The target is a Nudix hydrolase domain-containing protein from Actinomycetes. The site addressed here consists of a helix near its C-terminus and the loop that precedes it.

Target sequence: MTANPATPRYKALVDVHTLLVRDGRLLLLRRANTGYADGSWQPPAGHLEAGESVLAAAAREVREEVGVRVDPAELRFGHVCHHRSEEGRIGFFFVARTWDGEPYNAEPHKHDAVAWFPLAALPSDTVAYCAAGVADSLAGVRFGLHGWPDGR

The binder is a helical minibinder of 81 residues, with the starting sequence: DDESEIRALAYIARMTAYVAEGNVEELVRAIEIVLEENGATEEILEIGIAHLEAYEKKHGSLGPAAERLLRELRRKLEEVR

The predicted pose of the binder on its target:
């Protein structure tokens, strides 16, 4: 008799973050009406969806959230993080230095502010995982662990 | 130089993460590294003070090492101005 333990494969979420950088400043959105981390700042970000690359997802989220068009080929890899959360997450951070249009709050039901912050003075209420990803992208650290006991 | 400036920006962004995480020991270390590598300029002193004050506001206390660092940075800032 063969026992087949019907344990579903563990699945991690994949998030993409796009660091829009201009004149030493980073574009952030303040979360609102989402029920989680509301009032905290983060870069444009979202989940990877079926049928798209992480680059396509990053460009799509930027357009949806701040209304600008980034050519996926213009995105530069910054960092990838394995973030310890209840479900586990793999977070990509890409850097954009060029785009078409001017950023604005294109999703006012999910965010209540969009603003530029100096890289040297990010808000203290930036989502911790995002602030770490920004720091690692700047430092040229390609891979990291966040919240795991064998990482920082 | 460019490498030193990029390195300082990375540590400063990391200070923000340490404030959000409640990791005061790493915050102190990051401030000390930036000061050692870049000197105690008015700008860097203000950055360090701002992050320590943000930490205290968010978490309610600093602890002895961070309190000492904050006092030292404030004193040095007065000397530079």
């Amino acid at each position: 008799m063969t026992a087949n333990p019907a344990t579903p494969r563990y699945k991690a979420l994949v998030d993409v973050h796009t660091l829009l950088v201009r004149d030493g400043r980073l574009l952030l959105l303040r979360r609102a009406n989402t029920g989680y981390a509301d009032g905290s700042w983060q870069p444009p970000a979202g989940h990877l969806e079926a049928g798209e690359s992480v680059l396509a997802a990053a460009a799509r989220e930027v357009r949806e959230e701040v209304g600008v068009r980034v050519d996926p080929a213009e995105l530069r890899f910054g960092h990838v993080c394995h973030h310890r959360s209840e479900e586990g997450r793999i977070g990509f951070f890409f850097v954009a230095r060029t785009w078409d249009g001017e950023p604005y709050n294109a999703e006012p039901h999910k965010h209540d502010a969009v603003a530029w912050f100096p890289l040297a003075a990010l808000p203290s209420d930036t989502v911790a995982y995002c602030a770490a990803g920004v720091a690692d992208s700047l430092a040229g650290v390609r891979f990291g662990l966040h919240g795991w006991p064998d990482g920082r | 130089d460019d490498e030193s400036e990029i390195r300082a920006l990375a540590y400063i962004a990391r200070m923000t993460a340490y404030v959000a995480e409640g990791n005061v020991e790493e915050l102190v270390r990051a401030i000390e590294i930036v000061l050692e590598e870049n000197g105690a300029t008015e700008e860097i002193l203000e950055i360090g003070i701002a992050h320590l004050e943000a930490y205290e506001k968010k978490h309610g206390s600093l602890g002895p090492a961070a309190e000492r660092l904050l006092r030292e940075l404030r004193r040095k800032l007065e000397e530079v101005r």

All structures and outcomes below come from computational prediction rather than measurement, and real binding may differ. The starting design meets the target through its first helix, from Leu9 to Glu21. Every replacement is made in the binder, and each mutant is compared with its parent, the best design up to that point.

Ala17Leu changes a first-helix residue that rests against target Ala131 and Ala132. The mutant underperforms the parent in silico by a wide margin and is not kept. It has no reliable placement on the target, so its contacts cannot be assigned. The two helices probably approach too closely here to admit a leucine.

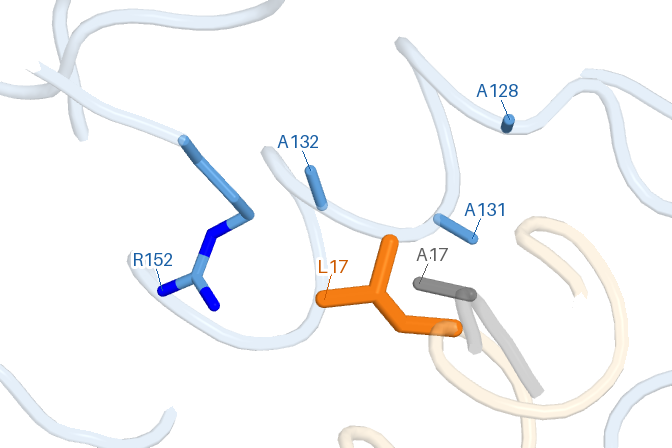
Ala17Leu near target Ala128, Ala131 and Ala132, with the old side chain in gray, the new one in orange and target residues in blue. The close-ups each come from a single predicted structure, whose polar contacts are dashed; the discussion ignores those that don't recur across predictions.

Thr16Val alters the neighboring residue, which touches target Leu122 and Ala131. This replacement is computed to be favorable, and the mutant becomes the parent. Val16 keeps the contact with Ala131 and meets Ser124 of the target loop in place of Leu122. Valine has nearly the shape of threonine, with a methyl for the hydroxyl, and likely suits this largely nonpolar patch because it has no polar group to strip of water.

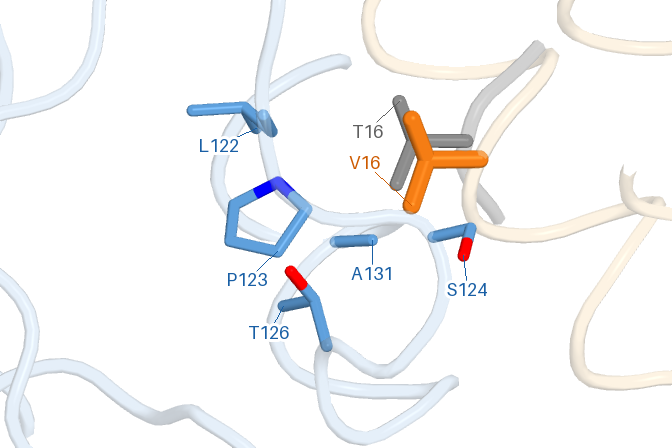
Thr16Val with target Leu122, Pro123, Ser124, Thr126 and Ala131.

Leu9Met/Arg14Thr makes two changes in the first helix. In the parent, Leu9 lies against target Leu119 and Ala120, while Arg14 runs over target Ala132 and Ala135 and forms a salt bridge with Asp136. The pair is computed to be strongly unfavorable and is dropped. No dependable complex is predicted. Threonine can supply neither the reach nor the charge of arginine, but the more flexible methionine may also contribute.

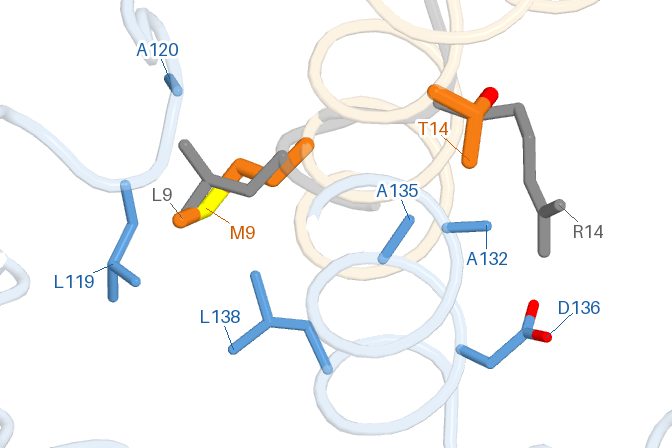
Leu9Met/Arg14Thr with target Leu119, Ala120, Ala132, Ala135 and Asp136.

Ala20Leu enlarges a residue late in the first helix that contacts target Ala128. In silico the mutant greatly underperforms, and Ala20 stays. The position of the binder becomes uncertain, which suggests that there is little room beyond a methyl group where the target loop joins its helix.

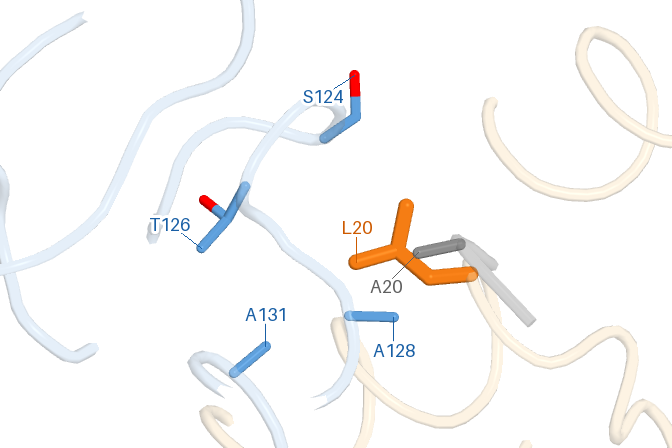
Ala20Leu beside target Ser124, Thr126, Ala128 and Ala131.

Ala17Leu is next made in the parent carrying Val16, where Ala17 still faces target Ala131 and Ala132. It is again computed to be highly unfavorable and is discarded. As before, no well-defined binding mode emerges, so the adjacent valine apparently opens no space for leucine.

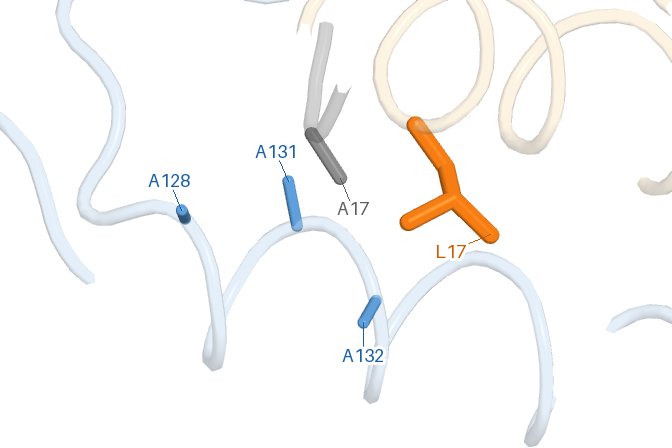
Ala17Leu with target Ala128, Ala131 and Ala132.

Asp2Glu lengthens an acidic side chain at the start of the first helix, where it has no persistent contact with the target. The mutant performs about as well as the parent in silico, and Asp2 is retained. Glu2 likewise stays clear of the target, and a neutral result is reasonable for a change that preserves charge outside the interface.

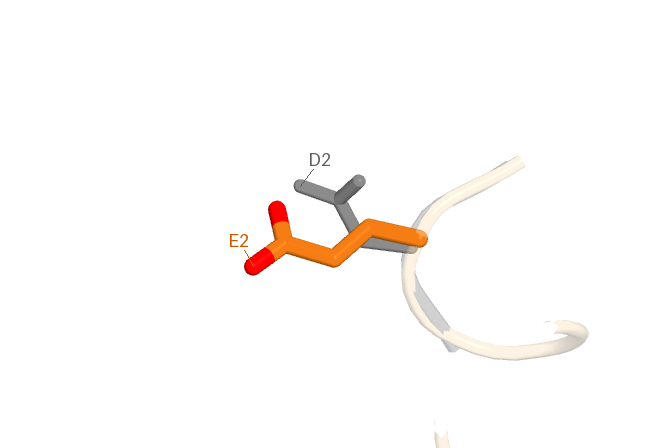
Asp2Glu, with no target residue near enough to be drawn.

Ile12Val removes one carbon from a first-helix side chain that leans on Ala120 in the target loop. The replacement is computed to be very unfavorable and is not adopted. The mutant cannot be placed on the target with confidence. Isoleucine may be just long enough to reach the loop, although that contact alone hardly explains so large an effect.

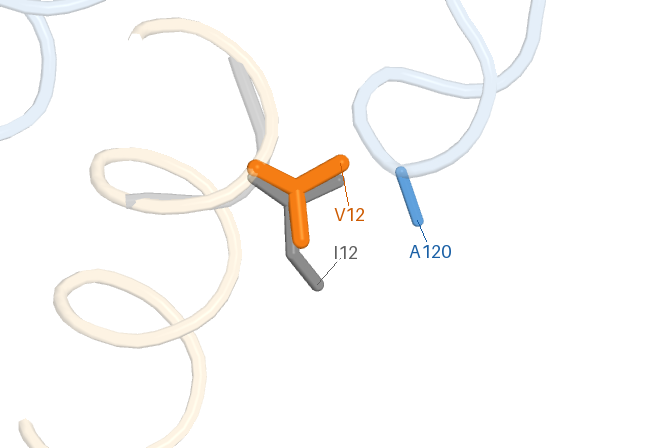
Ile12Val next to target Ala120.

Ala13Val/Arg29Asp combines a change at the center of the binding face, where Ala13 touches target Ala135, with one in the second helix, where Arg29 makes no lasting target contact. The mutant outperforms the parent in silico, and both replacements are carried forward. Val13 reaches target Val134 and Leu138 as well as Ala135, and binder Leu9 gains a contact with Leu138. Asp29 remains off the interface. Fuller hydrophobic packing by valine is a plausible cause, though this mutant does not separate the two replacements.

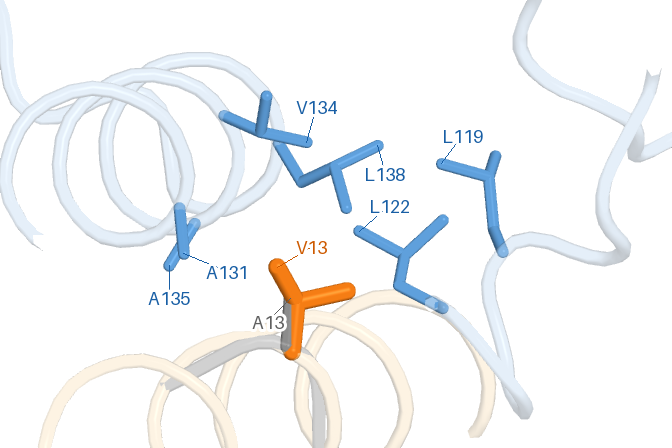
Ala13Val among target Leu119, Leu122, Val134, Ala135 and Leu138.

Arg14Tyr puts an aromatic ring in place of the arginine that covers target Ala132 and Ala135 and pairs with Asp136. This mutant underperforms severely in silico, leaving the parent unchanged. Its orientation on the target is unresolved. Tyrosine offers nonpolar surface but no positive charge, and its rigid ring may follow the target helix less well than the flexible arginine chain.

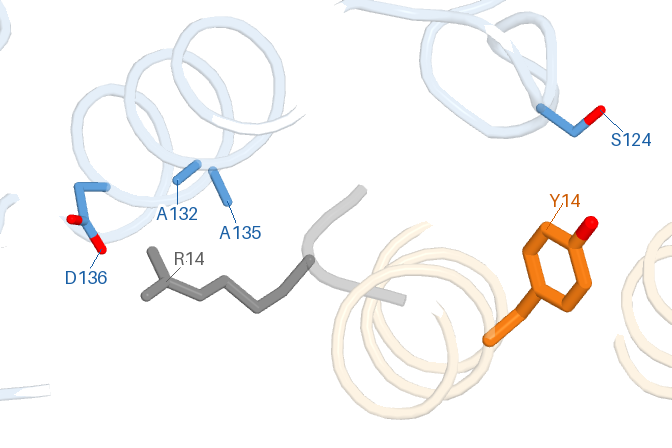
Arg14Tyr laid onto the parent's pose, with target Ala132, Ala135 and Asp136.

Ala17Phe introduces an aromatic side chain where the alanine meets target Ala131 and Ala132. The computed effect is strongly unfavorable, and the alanine is kept. As with leucine, no credible arrangement of the complex results. Both residues probably hold the helices apart, whatever hydrophobic surface they add.

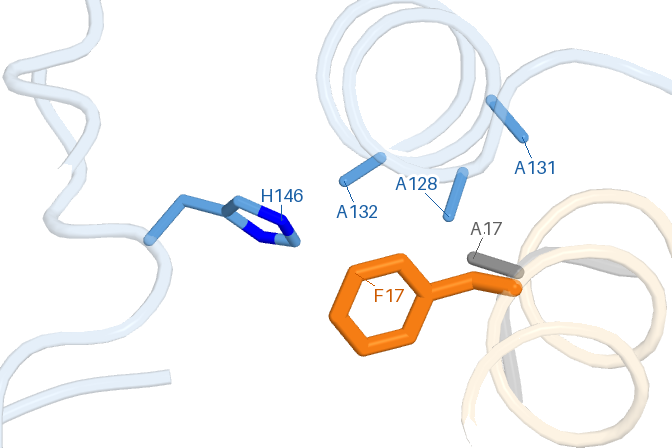
Ala17Phe with target Ala128, Ala131, Ala132 and His146.

Ala10Thr affects a first-helix residue that sits against target Leu138 and Ala139. The mutant underperforms in silico and is set aside. Thr10 keeps Ala139 but exchanges Leu138 for Ala135, and binder Arg14 loses its contact with target Ala132. The branched side chain may shift the binder helix enough to disturb packing one turn away.

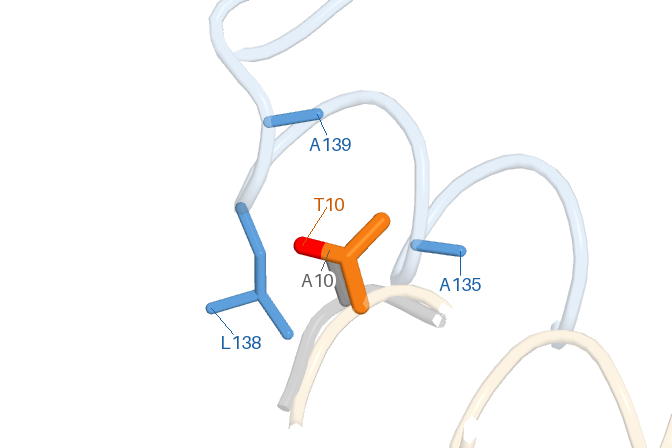
Ala10Thr beside target Ala135, Leu138 and Ala139.

Val13Arg/Glu21Trp replaces the valine that contacts target Val134, Ala135 and Leu138, together with a glutamate at the end of the binding face. Glu21, hydrogen-bonded to target His146 in the starting design, lies against target Ala128 in this parent. The combination is computed to be highly unfavorable and is not retained. The prediction gives no trustworthy interface. Burying a long, charged arginine among nonpolar residues is likely costly, but the bulky tryptophan could share responsibility.

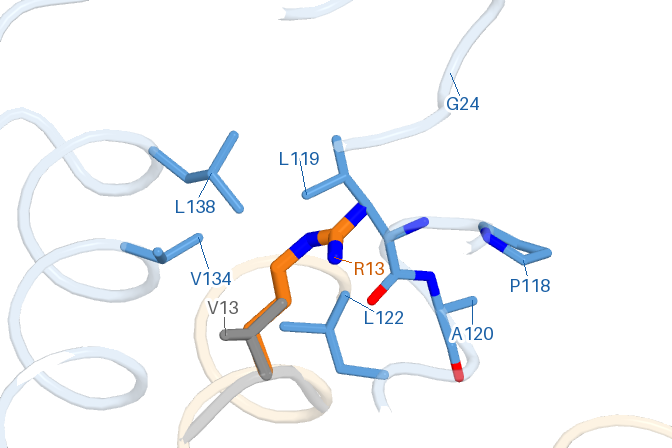
Val13Arg laid onto the parent's pose, with target Leu119, Leu122, Val134 and Leu138.

Ala10Ile places a larger, wholly nonpolar residue where the alanine touches target Leu138 and Ala139. In silico it underperforms the parent, which keeps Ala10. Ile10 holds both contacts, yet binder Val13 loses target Leu138 and binder Arg14 loses target Ala132. Since threonine and isoleucine both fare worse than alanine, size or branching near the backbone is a likelier cause than polarity.

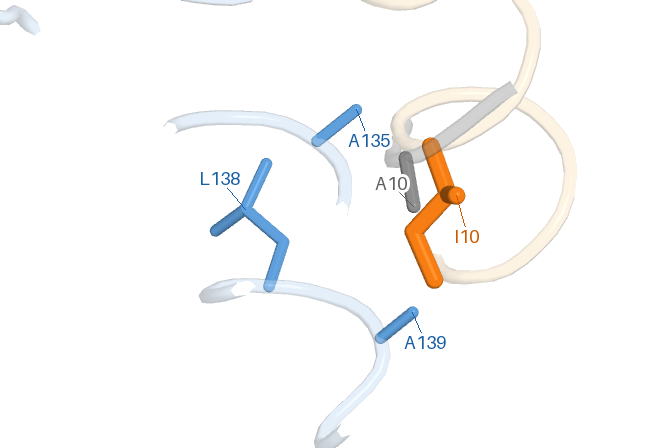
Ala10Ile beside target Ala135, Leu138 and Ala139.

Asn38Gln extends an amide side chain in the second helix that has no stable contact with the target. The replacement is computed to be favorable and joins Val13, Val16 and Asp29 in the parent. Gln38 does not engage the target either, so the contacts do not explain the gain. Glutamine generally suits helices better than asparagine and may steady the binder's fold.

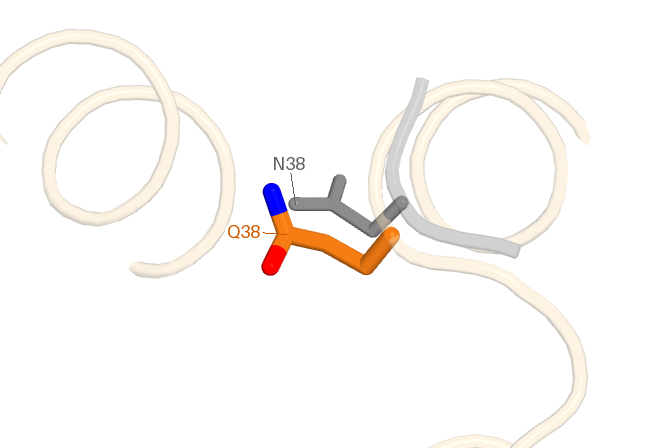
Asn38Gln, with no target residue close enough to be shown.

Leu9Glu/Val16Thr puts an acid in place of the leucine that touches target Leu119, Ala120 and Leu138, and restores threonine where valine meets target Ser124 and Ala131. The mutant underperforms by a large margin in silico and is dropped. Glu9 retains only Leu119, and Thr16 touches only target Leu122. Elsewhere in the binder, Val13 gains target Leu119 and Arg14 loses target Ala132. Both replacements bring polar groups to a mostly nonpolar surface. Threonine has already fared worse than valine at position 16, so the glutamate's share is uncertain.

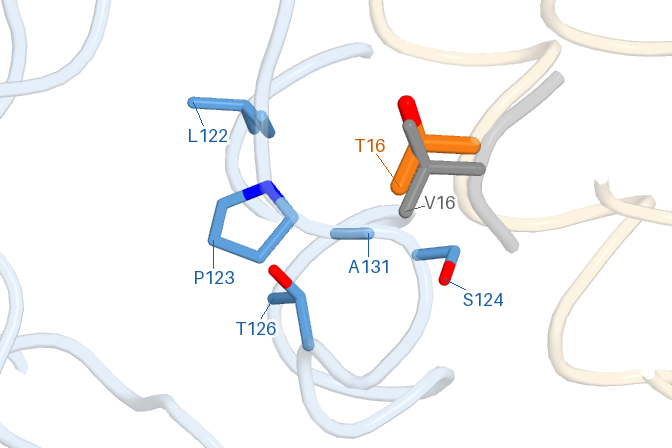
Val16Thr with target Leu122, Pro123, Ser124, Thr126 and Ala131.

Ala20Thr/Ala54Tyr enlarges the first-helix alanine that contacts target Ala128 and a third-helix alanine that only grazes target Ser124. Together they are computed to be strongly unfavorable, and neither is kept. Thr20 still meets Ala128 and adds a hydrogen bond to the backbone of Ser124, while Tyr54 settles against the same serine. Binder Ala17, however, loses target Ala131. The added bulk at either position may loosen the close fit of the helices, outweighing the new contacts.

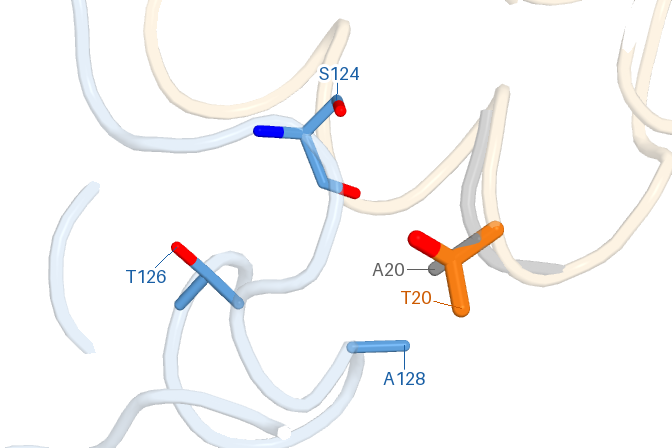
Ala20Thr near target Ser124, Thr126 and Ala128.

Val13Ala restores the starting residue at a position that, in the current parent, contacts target Val134 and Ala135. The mutant greatly underperforms in silico, so valine remains. Ala13 reaches only Ala135, and binder Leu9 loses target Leu138. Because Asp29 is unchanged, this comparison isolates the value of Val13, which appears both to fill space against the target helix and to support the packing of Leu9.

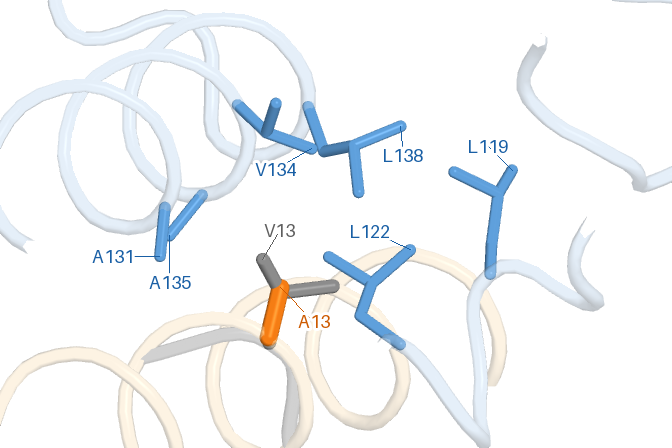
Val13Ala among target Leu119, Leu122, Val134, Ala135 and Leu138.

Arg14Asp reverses the charge of the residue that lies across target Ala132 and Ala135 and bridges to Asp136. The replacement is computed to be very unfavorable and is rejected. The binder finds no reliable position on the target. Aspartate is short and would likely repel Asp136. Every mutant lacking Arg14 fares similarly, which points to a need for its positive charge, its long aliphatic stem, or both.

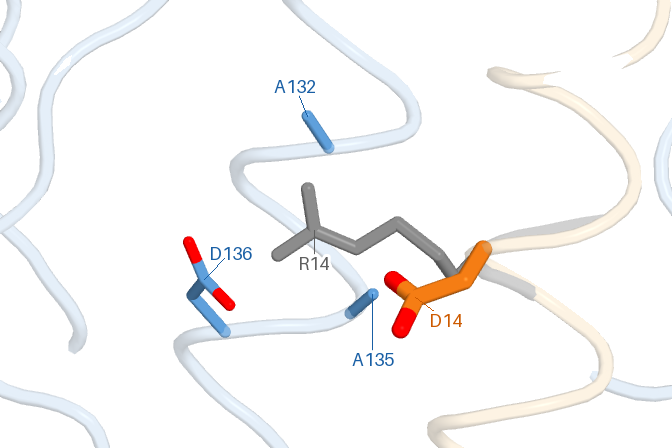
Arg14Asp laid onto the parent's pose, with target Ala132, Ala135 and Asp136.

The best design overall is Ala13Val/Thr16Val/Arg29Asp/Asn38Gln. It far outperforms the starting design in silico, and its interface is predicted with confidence.

Final sequence: DDESEIRALAYIVRMVAYVAEGNVEELVDAIEIVLEEQGATEEILEIGIAHLEAYEKKHGSLGPAAERLLRELRRKLEEVR

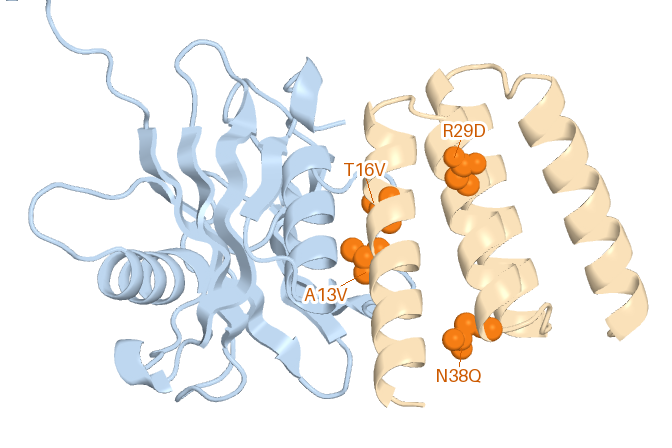
The final complex, with the target in pale blue, the binder in pale orange and the side chains that differ from the start as orange spheres.

For this target, the predictions favor a binder helix that lies close along the alanine-rich target helix and extends nonpolar side chains toward the preceding loop. Valine is preferred over alanine at binder position 13, against target Val134 and Ala135, and over threonine at position 16, against target Ser124 and Ala131. Binder Leu9 spans target Leu119, Ala120 and Leu138, while Ile12 covers Ala120 and does not tolerate shortening to valine. Binder Arg14 adds both packing and a salt bridge to target Asp136, and Glu21 borders the interface at target Ala128. Away from the site, glutamine is favored at binder position 38, whereas Asp29 has no separately established benefit.

The predictions also favor keeping alanine at binder positions 10, 17 and 20, where every mutant with a larger side chain underperforms, even when it makes new contacts. They argue against replacing Arg14 and, less firmly because the evidence comes from double mutants, against placing a charge at position 9 or 13. The best predicted binding comes from small residues where the helices meet, medium-sized hydrophobic residues beside them, and a long, positively charged side chain within reach of target Asp136.